# Reading the interface of a minibinder against ribosomal protein eL27x

The starting design is a helical minibinder of 74 residues that rests mainly through its third and fourth helices on eL27x, a protein of the eukaryotic large ribosomal subunit. All structures and binding effects here are computed, not measured.

Target sequence: MVKFLKQNKAVILLQGRYAGKKAVIIKSFDDGNRDRPYGHCLVAGLKKYPSKVIRKDSAKKTAKKSRVKCFIKLVNYQHLMPTRYTLDVDLKEVATLDALQSKDKKVAALKEAKAKLEERFKTGKNRWFFTKLRF

Starting binder: GALVDYIISLFKDTVKDDPELGKLFEKEEDSLRIFLERQSERGQNIILAAFLEEPDKKETVRFLLEHAKVLANQ

Modelled complex:
């Protein structure tokens, strides 16, 4: 049983287009399924990270700096580094397997995930997640 | 490989003053090495960067050791 690869666990991707990017686990498939007979996760992650916001910034500048770009994908357990961090943003209803089946559903899911993640960033919480890895 | 050896040495140095973590490291090192050696060179560098960024390095090593067997089996 892979207890540390559960919903809301923050991970770092180790391979692929988004290698080095931070993501959160939406749903885990420990035993896999017919199409993917291996442990894998549905994750939502940051393609582009927000900038630091300071107290003096206007509302317009704060909104601009808080923008992110997201991705949603299925990732093999072997390509994830689990971390001790969590991110408790409610993405379960937004980022679904069904959303990945068509371009329109994926675009809609990405738009909603982006909004939820930007809202969380603006609270100042989860600063580790919103800081890009430097290497 | 050489990069995994370097990462392991950094982890050991991080916990050298903690006997409980030292014992856990002795128990789980082989599993942790399996996980690390399985990664590509790029993946190993990402793990190293994540560790170097980490403000609480002891807790990061503890987390990896506590899950080393599961990590090795994936």
């Amino acid at each position: 049983m892979v207890k540390f690869l559960k919903q809301n666990k923050a991970v770092i991707l180790l391979q692929g287009r988004y290698a080095g990017k931070k993501a959160v686990i939406i749903k885990s498939f420990d035993d896999g399924n017919r199409d993917r007979p291996y442990g894998h996760c549905l994750v939502a992650g940051l393609k582009k990270y927000p900038s630091k916001v300071i107290r003096k910034d206007s509302a317009k500048k704060t909104a601009k700096k808080s923008r992110v770009k997201c991705f949603i994908k299925l990732v093999n357990y072997q390509h994830l580094m689990p971390t001790r961090y969590t991110l408790d943003v409610d993405l379960k209803e937004v980022a679904t397997l069904d959303a990945l089946q068509s371009k329109d559903k994926k675009v809609a899911a990405l738009k909603e995930a982006k909004a939820k993640l930007e809202e969380r960033f603006k609270t100042g919480k989860n600063r580790w997640f919103f800081t890009k890895l430097r290497f | 490989g050489a990069l995994v050896d370097y990462i392991i040495s950094l982890f050991k140095d991080t916990v050298k003053d903690d006997p409980e973590l030292g014992k856990l490291f002795e128990k789980e090192e082989d599993s942790l090495r399996i996980f690390l050696e399985r990664q590509s060179e790029r993946g190993q560098n990402i793990i190293l960067a994540a560790f170097l960024e980490e403000p609480d390095k002891k807790e990061t090593v503890r987390f990896l050791l506590e899950h080393a067997k599961v990590l090795a089996n994936q």

On binder helix 3, Ile46 lies against target Leu14, Ala19, Gly20 and Phe135, while Ile47 and Ala50 meet target Met81. Binder Glu53 and Glu54 form salt bridges with target Lys22 and Arg84, respectively. Helix 4 covers target Val2, Phe4 and the stretch from Met81 to Arg84.

Each trial modifies the running best, initially this design, and is compared with it. Residues belong to the binder unless marked as the target's.

## Trial 1: Ile47→Tyr and Ala50→Arg

Ile47→Tyr with Ala50→Arg gives a large predicted loss. Both original side chains touch target Met81, and Ile47 also touches target Leu14. Bigger, more polar groups may crowd this hydrophobic patch, but the variant cannot be placed reliably enough to tell.

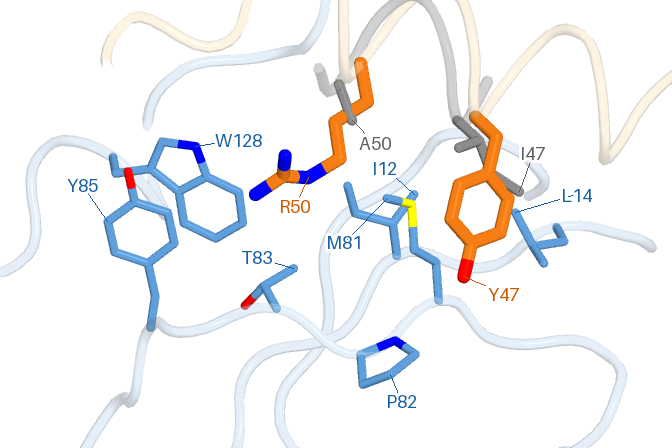
Ala50→Arg and Ile47→Tyr near target Leu14 and Met81, with old side chains gray, new ones orange and target residues blue. Here and below, any dashes link polar atoms that lie close in one sampled model; the text counts only contacts that most of the models share.

## Trial 2: Ile46→Thr and Glu54→Met

A predicted loss follows Ile46→Thr and Glu54→Met. The smaller threonine keeps target Leu14 and Phe135 but lets go of Ala19 and Gly20. In the loop after helix 3, Met54 touches target Thr83, giving up glutamate's salt bridge and its hydrogen bond to target Tyr85. Asp56 now pairs with target Arg84.

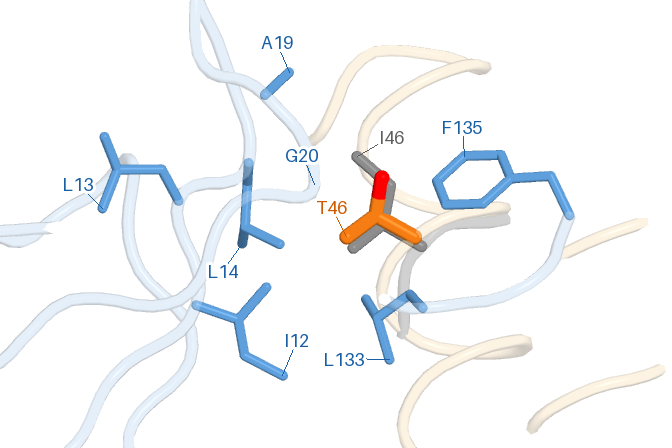
Ile46→Thr among target Leu14, Ala19, Gly20 and Phe135.

## Trial 3: Ile46→Lys and Phe63→Trp

Ile46→Lys and Phe63→Trp leave predicted binding about level. Lysine packs only against target Gly20 but hydrogen-bonds to the backbone of target Phe135. On helix 4, tryptophan keeps phenylalanine's contacts with target Phe4, Pro82, Thr83 and Arg84. New hydrogen bonds, including ones from Arg42 and Thr60, may offset the reduced packing.

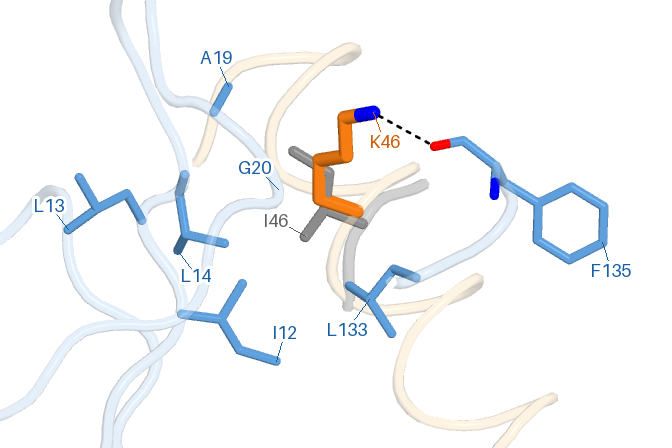
Ile46→Lys beside target Gly20 and Phe135.

## Trial 4: Gly43→Glu and Glu54→Arg

Combining Gly43→Glu with Glu54→Arg brings a large predicted loss. No dependable bound structure emerges, though two causes are plausible. Glutamate adds bulk and charge where glycine grazes target Leu14, and Arg54 puts a positive charge opposite target Arg84.

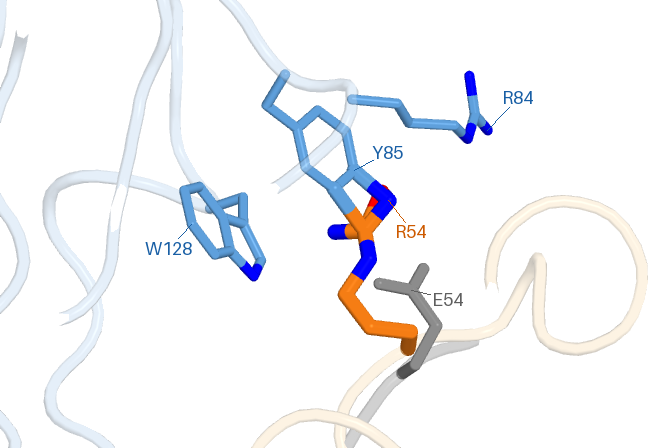
Glu54→Arg near target Arg84, Tyr85 and Trp128.

## Trial 5: Ile46→Trp and Ala49→Leu

For Ile46→Trp and Ala49→Leu, the predicted loss is large. Position 46 trades target Leu14 and Phe135 for Leu133, while position 49 loses target Leu133 and keeps Phe135. The binder shifts and Arg42 leaves target Ala19, suggesting that this face of helix 3 cannot fit both larger residues.

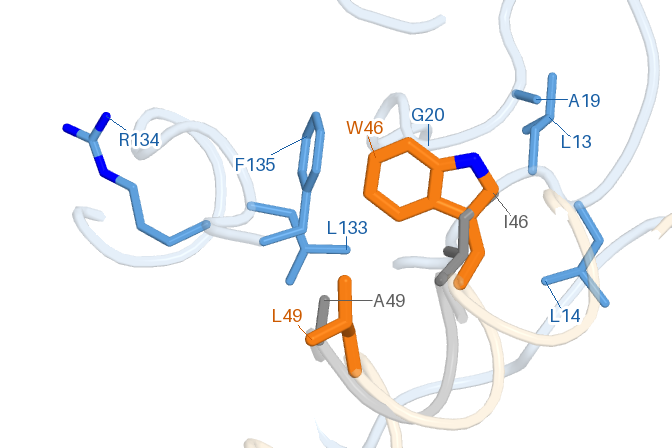
Ile46→Trp and Ala49→Leu with target Leu14, Leu133 and Phe135.

## Trial 6: Glu53→Gln and Thr60→Ile

Glu53→Gln with Thr60→Ile gives a large predicted gain, and both changes enter the running best. Position 53 gives up its salt bridge to target Lys22 and its contact with target Leu133, instead lying against target Arg134 and hydrogen-bonding to its backbone. Thr60 only brushes target Arg84, whereas the nonpolar isoleucine reaches target Met81, plausibly extending the hydrophobic interface. Neither change is tested alone, so the credit cannot be divided.

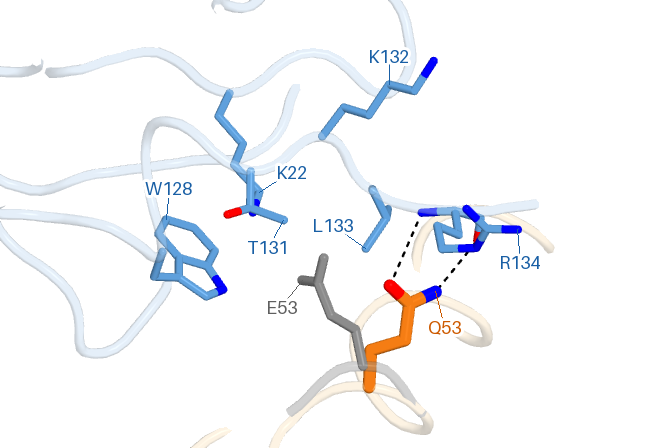
Glu53→Gln near target Lys22, Leu133 and Arg134.

## Trial 7: Glu54→Met and Leu64→Met

Predicted binding hardly moves with Glu54→Met and Leu64→Met. Met54 replaces glutamate's polar bonds with packing against target Thr83, Tyr85 and Trp128, perhaps an even trade. Position 64 stays on target Met81, although Ile60 loses it. The salt bridge from position 54 appears dispensable here.

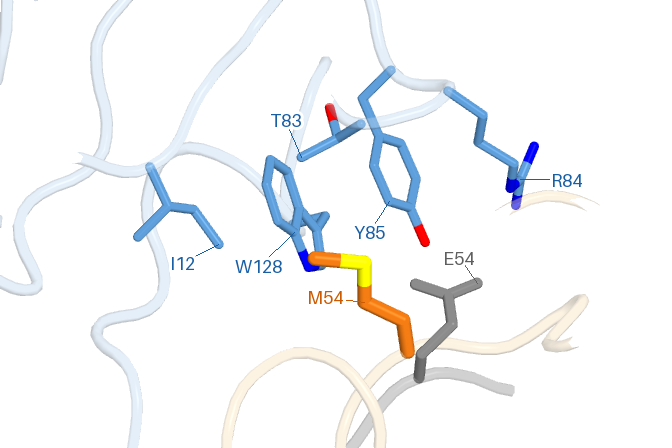
Glu54→Met among target Thr83, Arg84, Tyr85 and Trp128.

## Trial 8: Arg42→Ala and Gln53→Thr

Arg42→Ala and Gln53→Thr produce a predicted loss. Alanine drops arginine's contact with target Ala19, and threonine only skims target Leu133 and Arg134, without the backbone hydrogen bond. Both helix 3 replacements may be too short to reach their partners.

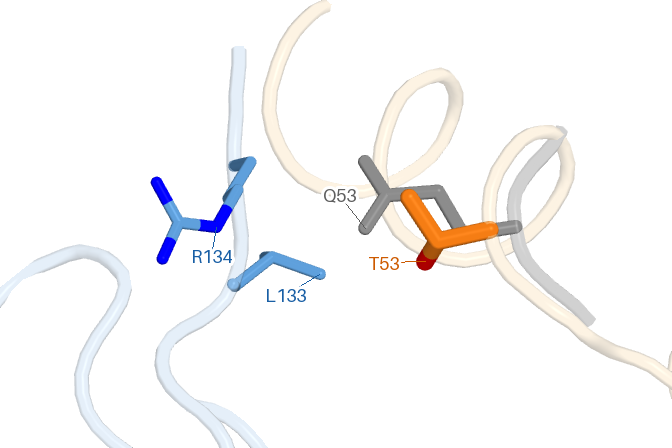
Gln53→Thr beside target Leu133 and Arg134.

## Trial 9: Ile47→Val and Leu71→Phe

With Ile47→Val and Leu71→Phe, the prediction is essentially unchanged. Valine, branched like isoleucine but smaller, retains target Leu14 and Met81. Near the end of helix 4, position 71 keeps target Tyr77 and exchanges Gln78 for Val2 and Leu5. Any benefit may be cancelled as Val70 loses target Val2 and Phe4.

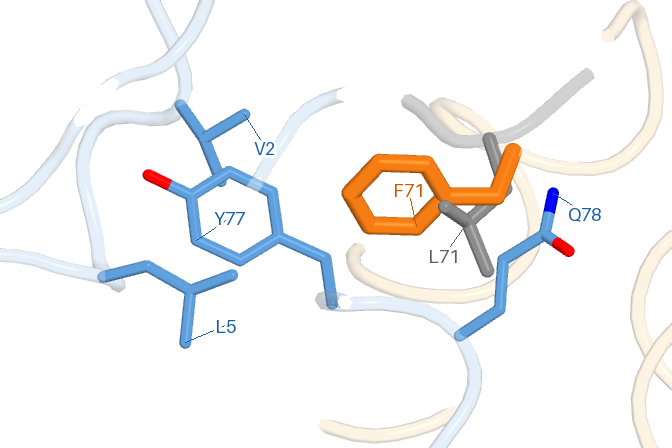
Leu71→Phe with target Val2, Leu5, Tyr77 and Gln78.

## Trial 10: Ala49→Val and Pro55→Ile

A large predicted loss accompanies Ala49→Val and Pro55→Ile. Like leucine earlier, Val49 keeps target Phe135 but loses Leu133. Pro55 lightly touches target Arg84 and Tyr85, while isoleucine finds no lasting partner. Crowding at position 49 could be responsible, as could removing a proline that shapes the loop.

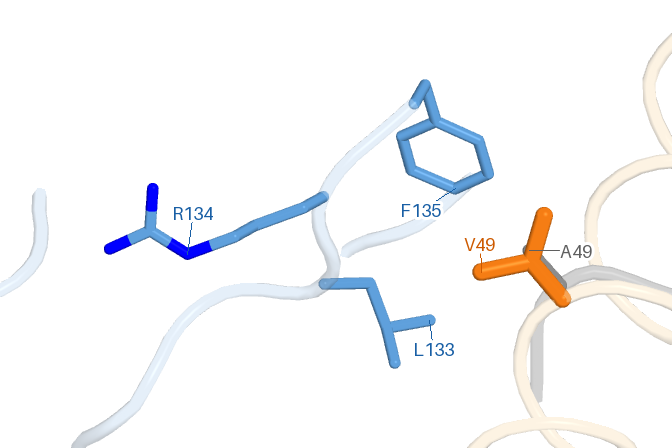
Ala49→Val next to target Leu133 and Phe135.

## Trial 11: Gln53→Trp and Phe63→Ser

Gln53→Trp and Phe63→Ser yield no clear predicted gain or loss. Tryptophan, also a hydrogen-bond donor, preserves both the packing and the backbone bond at target Arg134. Serine gives up packing against target Phe4, Thr83 and Arg84 but bonds to the Thr83 backbone, so position 63 seems not to require a ring.

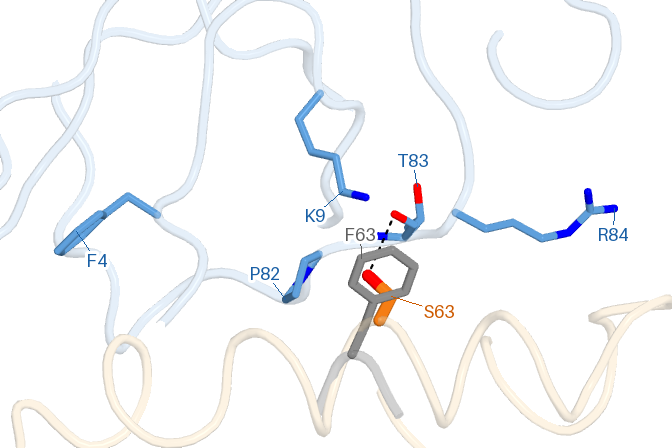
Phe63→Ser near target Phe4, Thr83 and Arg84.

## Trial 12: Ile47→Trp and Glu54→Phe

Together, Ile47→Trp and Glu54→Phe cause a large predicted loss. Trp47 still meets target Leu14 and Met81, and Phe54 swaps polar bonds for packing against target Met81, Thr83, Tyr85 and Trp128. However, Ala49, Phe63 and Leu64 lose contact with target Leu133, Thr83 and Met81, respectively. The rings may fit at their neighbours' expense.

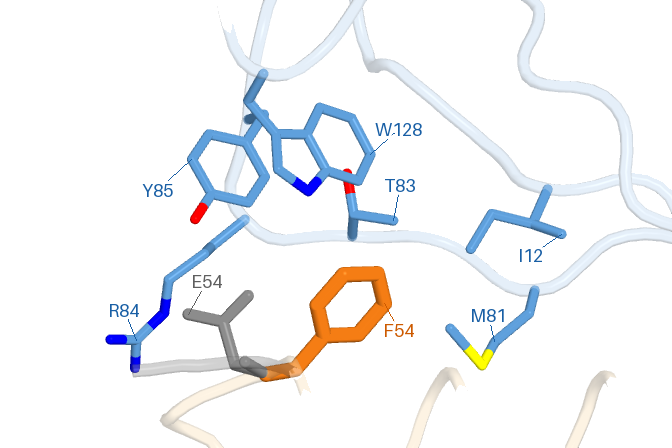
Glu54→Phe among target Met81, Thr83, Tyr85 and Trp128.

## Trial 13: Gln39→Tyr and Ile47→Leu

The result of Gln39→Tyr with Ile47→Leu is a predicted loss. In the loop before helix 3, tyrosine keeps glutamine's contact with target Leu14 and bond to the target Gln78 backbone, adding packing against Gln78 and His79. Leu47 retains isoleucine's partners. The cost may lie elsewhere, as Arg42, Gln53 and Val70 all lose some packing.

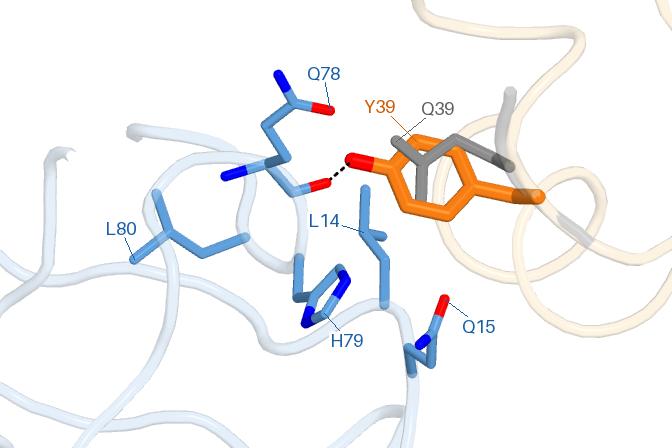
Gln39→Tyr beside target Leu14, Gln78 and His79.

## Trial 14: Phe35→Trp and Leu71→Ala

Phe35→Trp and Leu71→Ala are predicted to be roughly neutral. On helix 2, position 35 goes from lying against target Gln78 to hydrogen-bonding its backbone and touching target Leu14. Ala71 keeps target Gln78 but loses Tyr77. New hydrogen bonds from Trp35 and Gln74 may compensate.

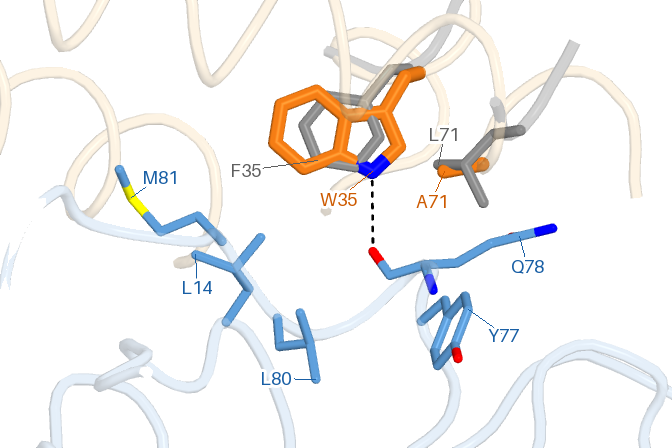
Phe35→Trp and Leu71→Ala with target Leu14, Tyr77 and Gln78.

## Trial 15: Asn45→Val and Val70→Ile

Asn45→Val plus Val70→Ile leads to a predicted loss. Val45 settles against target Phe135, which asparagine only grazes, and Ile70 keeps valine's contacts with target Val2 and Phe4. The contacts do not explain this result.

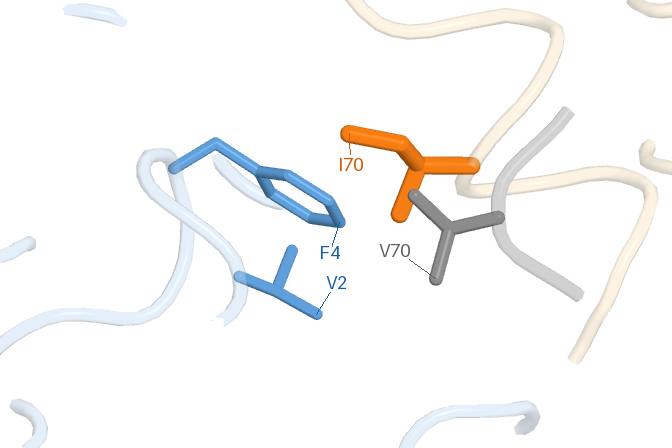
Val70→Ile next to target Val2 and Phe4.

## Trial 16: Ser40→Val and Ile47→Trp

Introducing Ser40→Val and Ile47→Trp brings a large predicted loss. In the running best, loop residue Ser40 skims target Leu14 and Ile47 rests on target Leu14 and Met81. The variant has no trustworthy placement, but another loss with a ring at position 47 suggests limited room there.

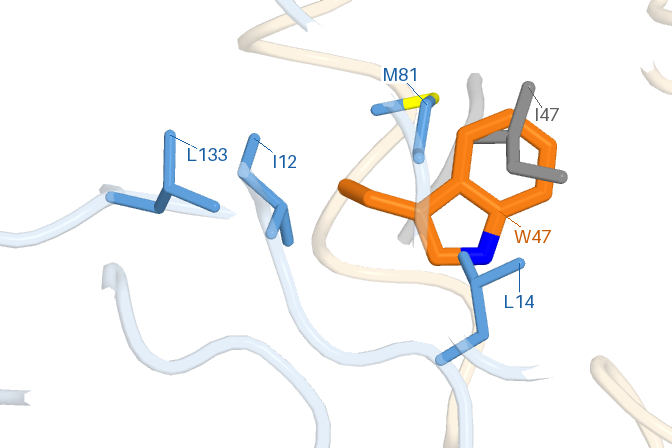
Ile47→Trp among target Ile12, Leu14, Met81 and Leu133.

## Trial 17: Arg38→Asn and Gln39→Tyr

Arg38→Asn and Gln39→Tyr register a predicted loss. Position 38 has only marginal contact with target Gln78 either way. Tyr39 keeps glutamine's interactions and adds packing and a backbone hydrogen bond at target His79. As in trial 13, Arg42 leaves target Ala19, hinting that tyrosine disturbs the seating of helix 3.

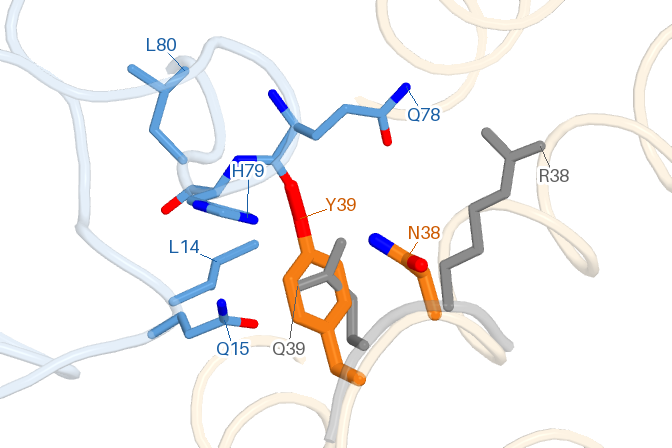
Gln39→Tyr and Arg38→Asn near target Leu14, Gln78 and His79.

## Trial 18: Ile46→Gln and Pro55→His

With Ile46→Gln and Pro55→His comes a large predicted loss. The bound arrangement is too uncertain to interpret. A polar amide may replace isoleucine poorly against target Leu14 and Phe135, but lysine is tolerated there in trial 3, so removing the loop proline is also a suspect.

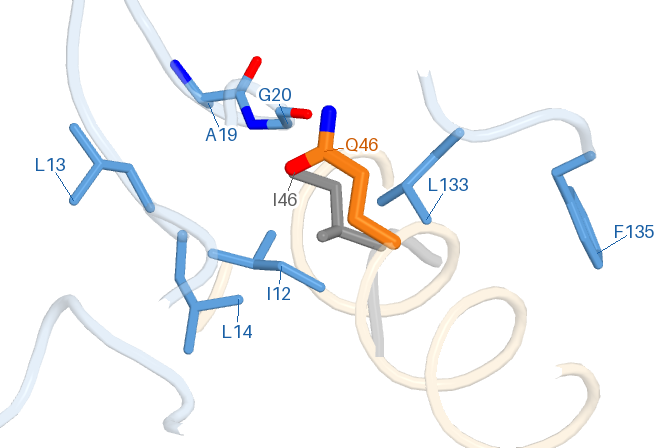
Ile46→Gln among target Leu14, Ala19, Gly20 and Phe135.

## Trial 19: Phe63→Leu and Leu64→Val

Phe63→Leu and Leu64→Val deliver a predicted gain, and both join the running best. Leu63 keeps target Phe4, Thr83 and Arg84 and adds Pro82, while Val64 eases away from target Met81. Phe35 now meets target Leu14, and Arg38 meets target Gln78. The smaller pair may let the binder settle more favorably, though their separate effects are unknown.

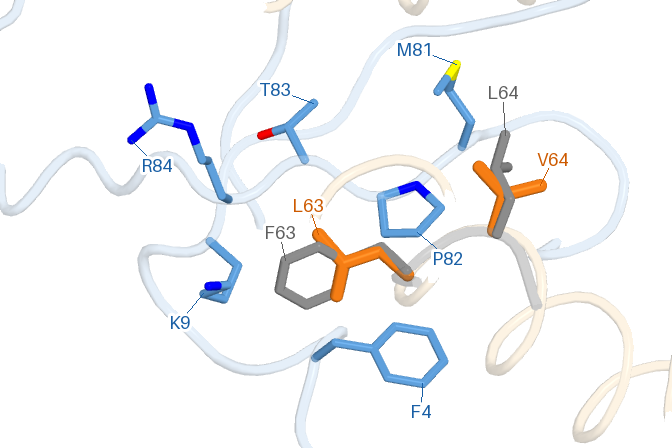
Phe63→Leu and Leu64→Val with target Phe4, Met81, Pro82, Thr83 and Arg84.

## The resulting design

The best design overall carries Glu53→Gln, Thr60→Ile, Phe63→Leu and Leu64→Val, for a large predicted gain over the start.

Final binder: GALVDYIISLFKDTVKDDPELGKLFEKEEDSLRIFLERQSERGQNIILAAFLQEPDKKEIVRLVLEHAKVLANQ

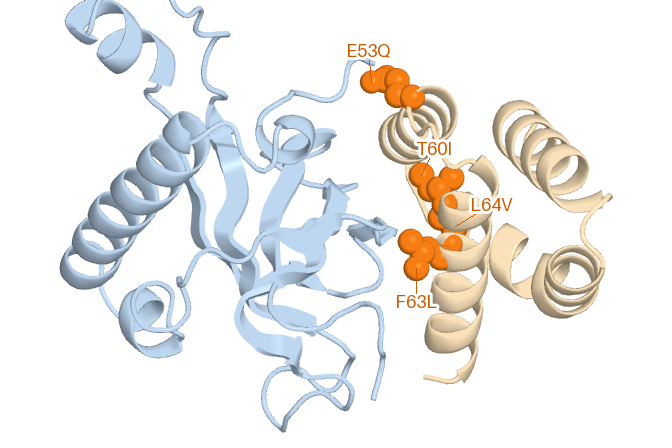
The whole final complex, with the target pale blue, the binder pale orange and side chains that differ from the start as orange spheres.

## What this target wants from a binder

The predictions favor a compact hydrophobic face on helix 3 against target Leu14, Met81, Leu133 and Phe135: isoleucine at binder position 46, isoleucine or valine at 47, and alanine at 49 and 50. On helix 4, they favor moderate aliphatic side chains, with Ile60 on target Met81, Leu63 on target Phe4 and Pro82, and Val64 alongside.

Around this core, they favor hydrogen bonds to the target's backbone, from Gln39 to target Gln78 and from a sufficiently long donor at position 53, such as glutamine, to target Arg134. Glu54 suits target Arg84 and Tyr85, although methionine can be tolerated.

The predictions disfavor variants with rings at 47, larger residues at 49 or 50, tyrosine at 39, a replacement for Pro55, or Glu43 combined with Arg54. Because every change comes paired with another, these preferences remain inferences, firmest where they recur with different partners.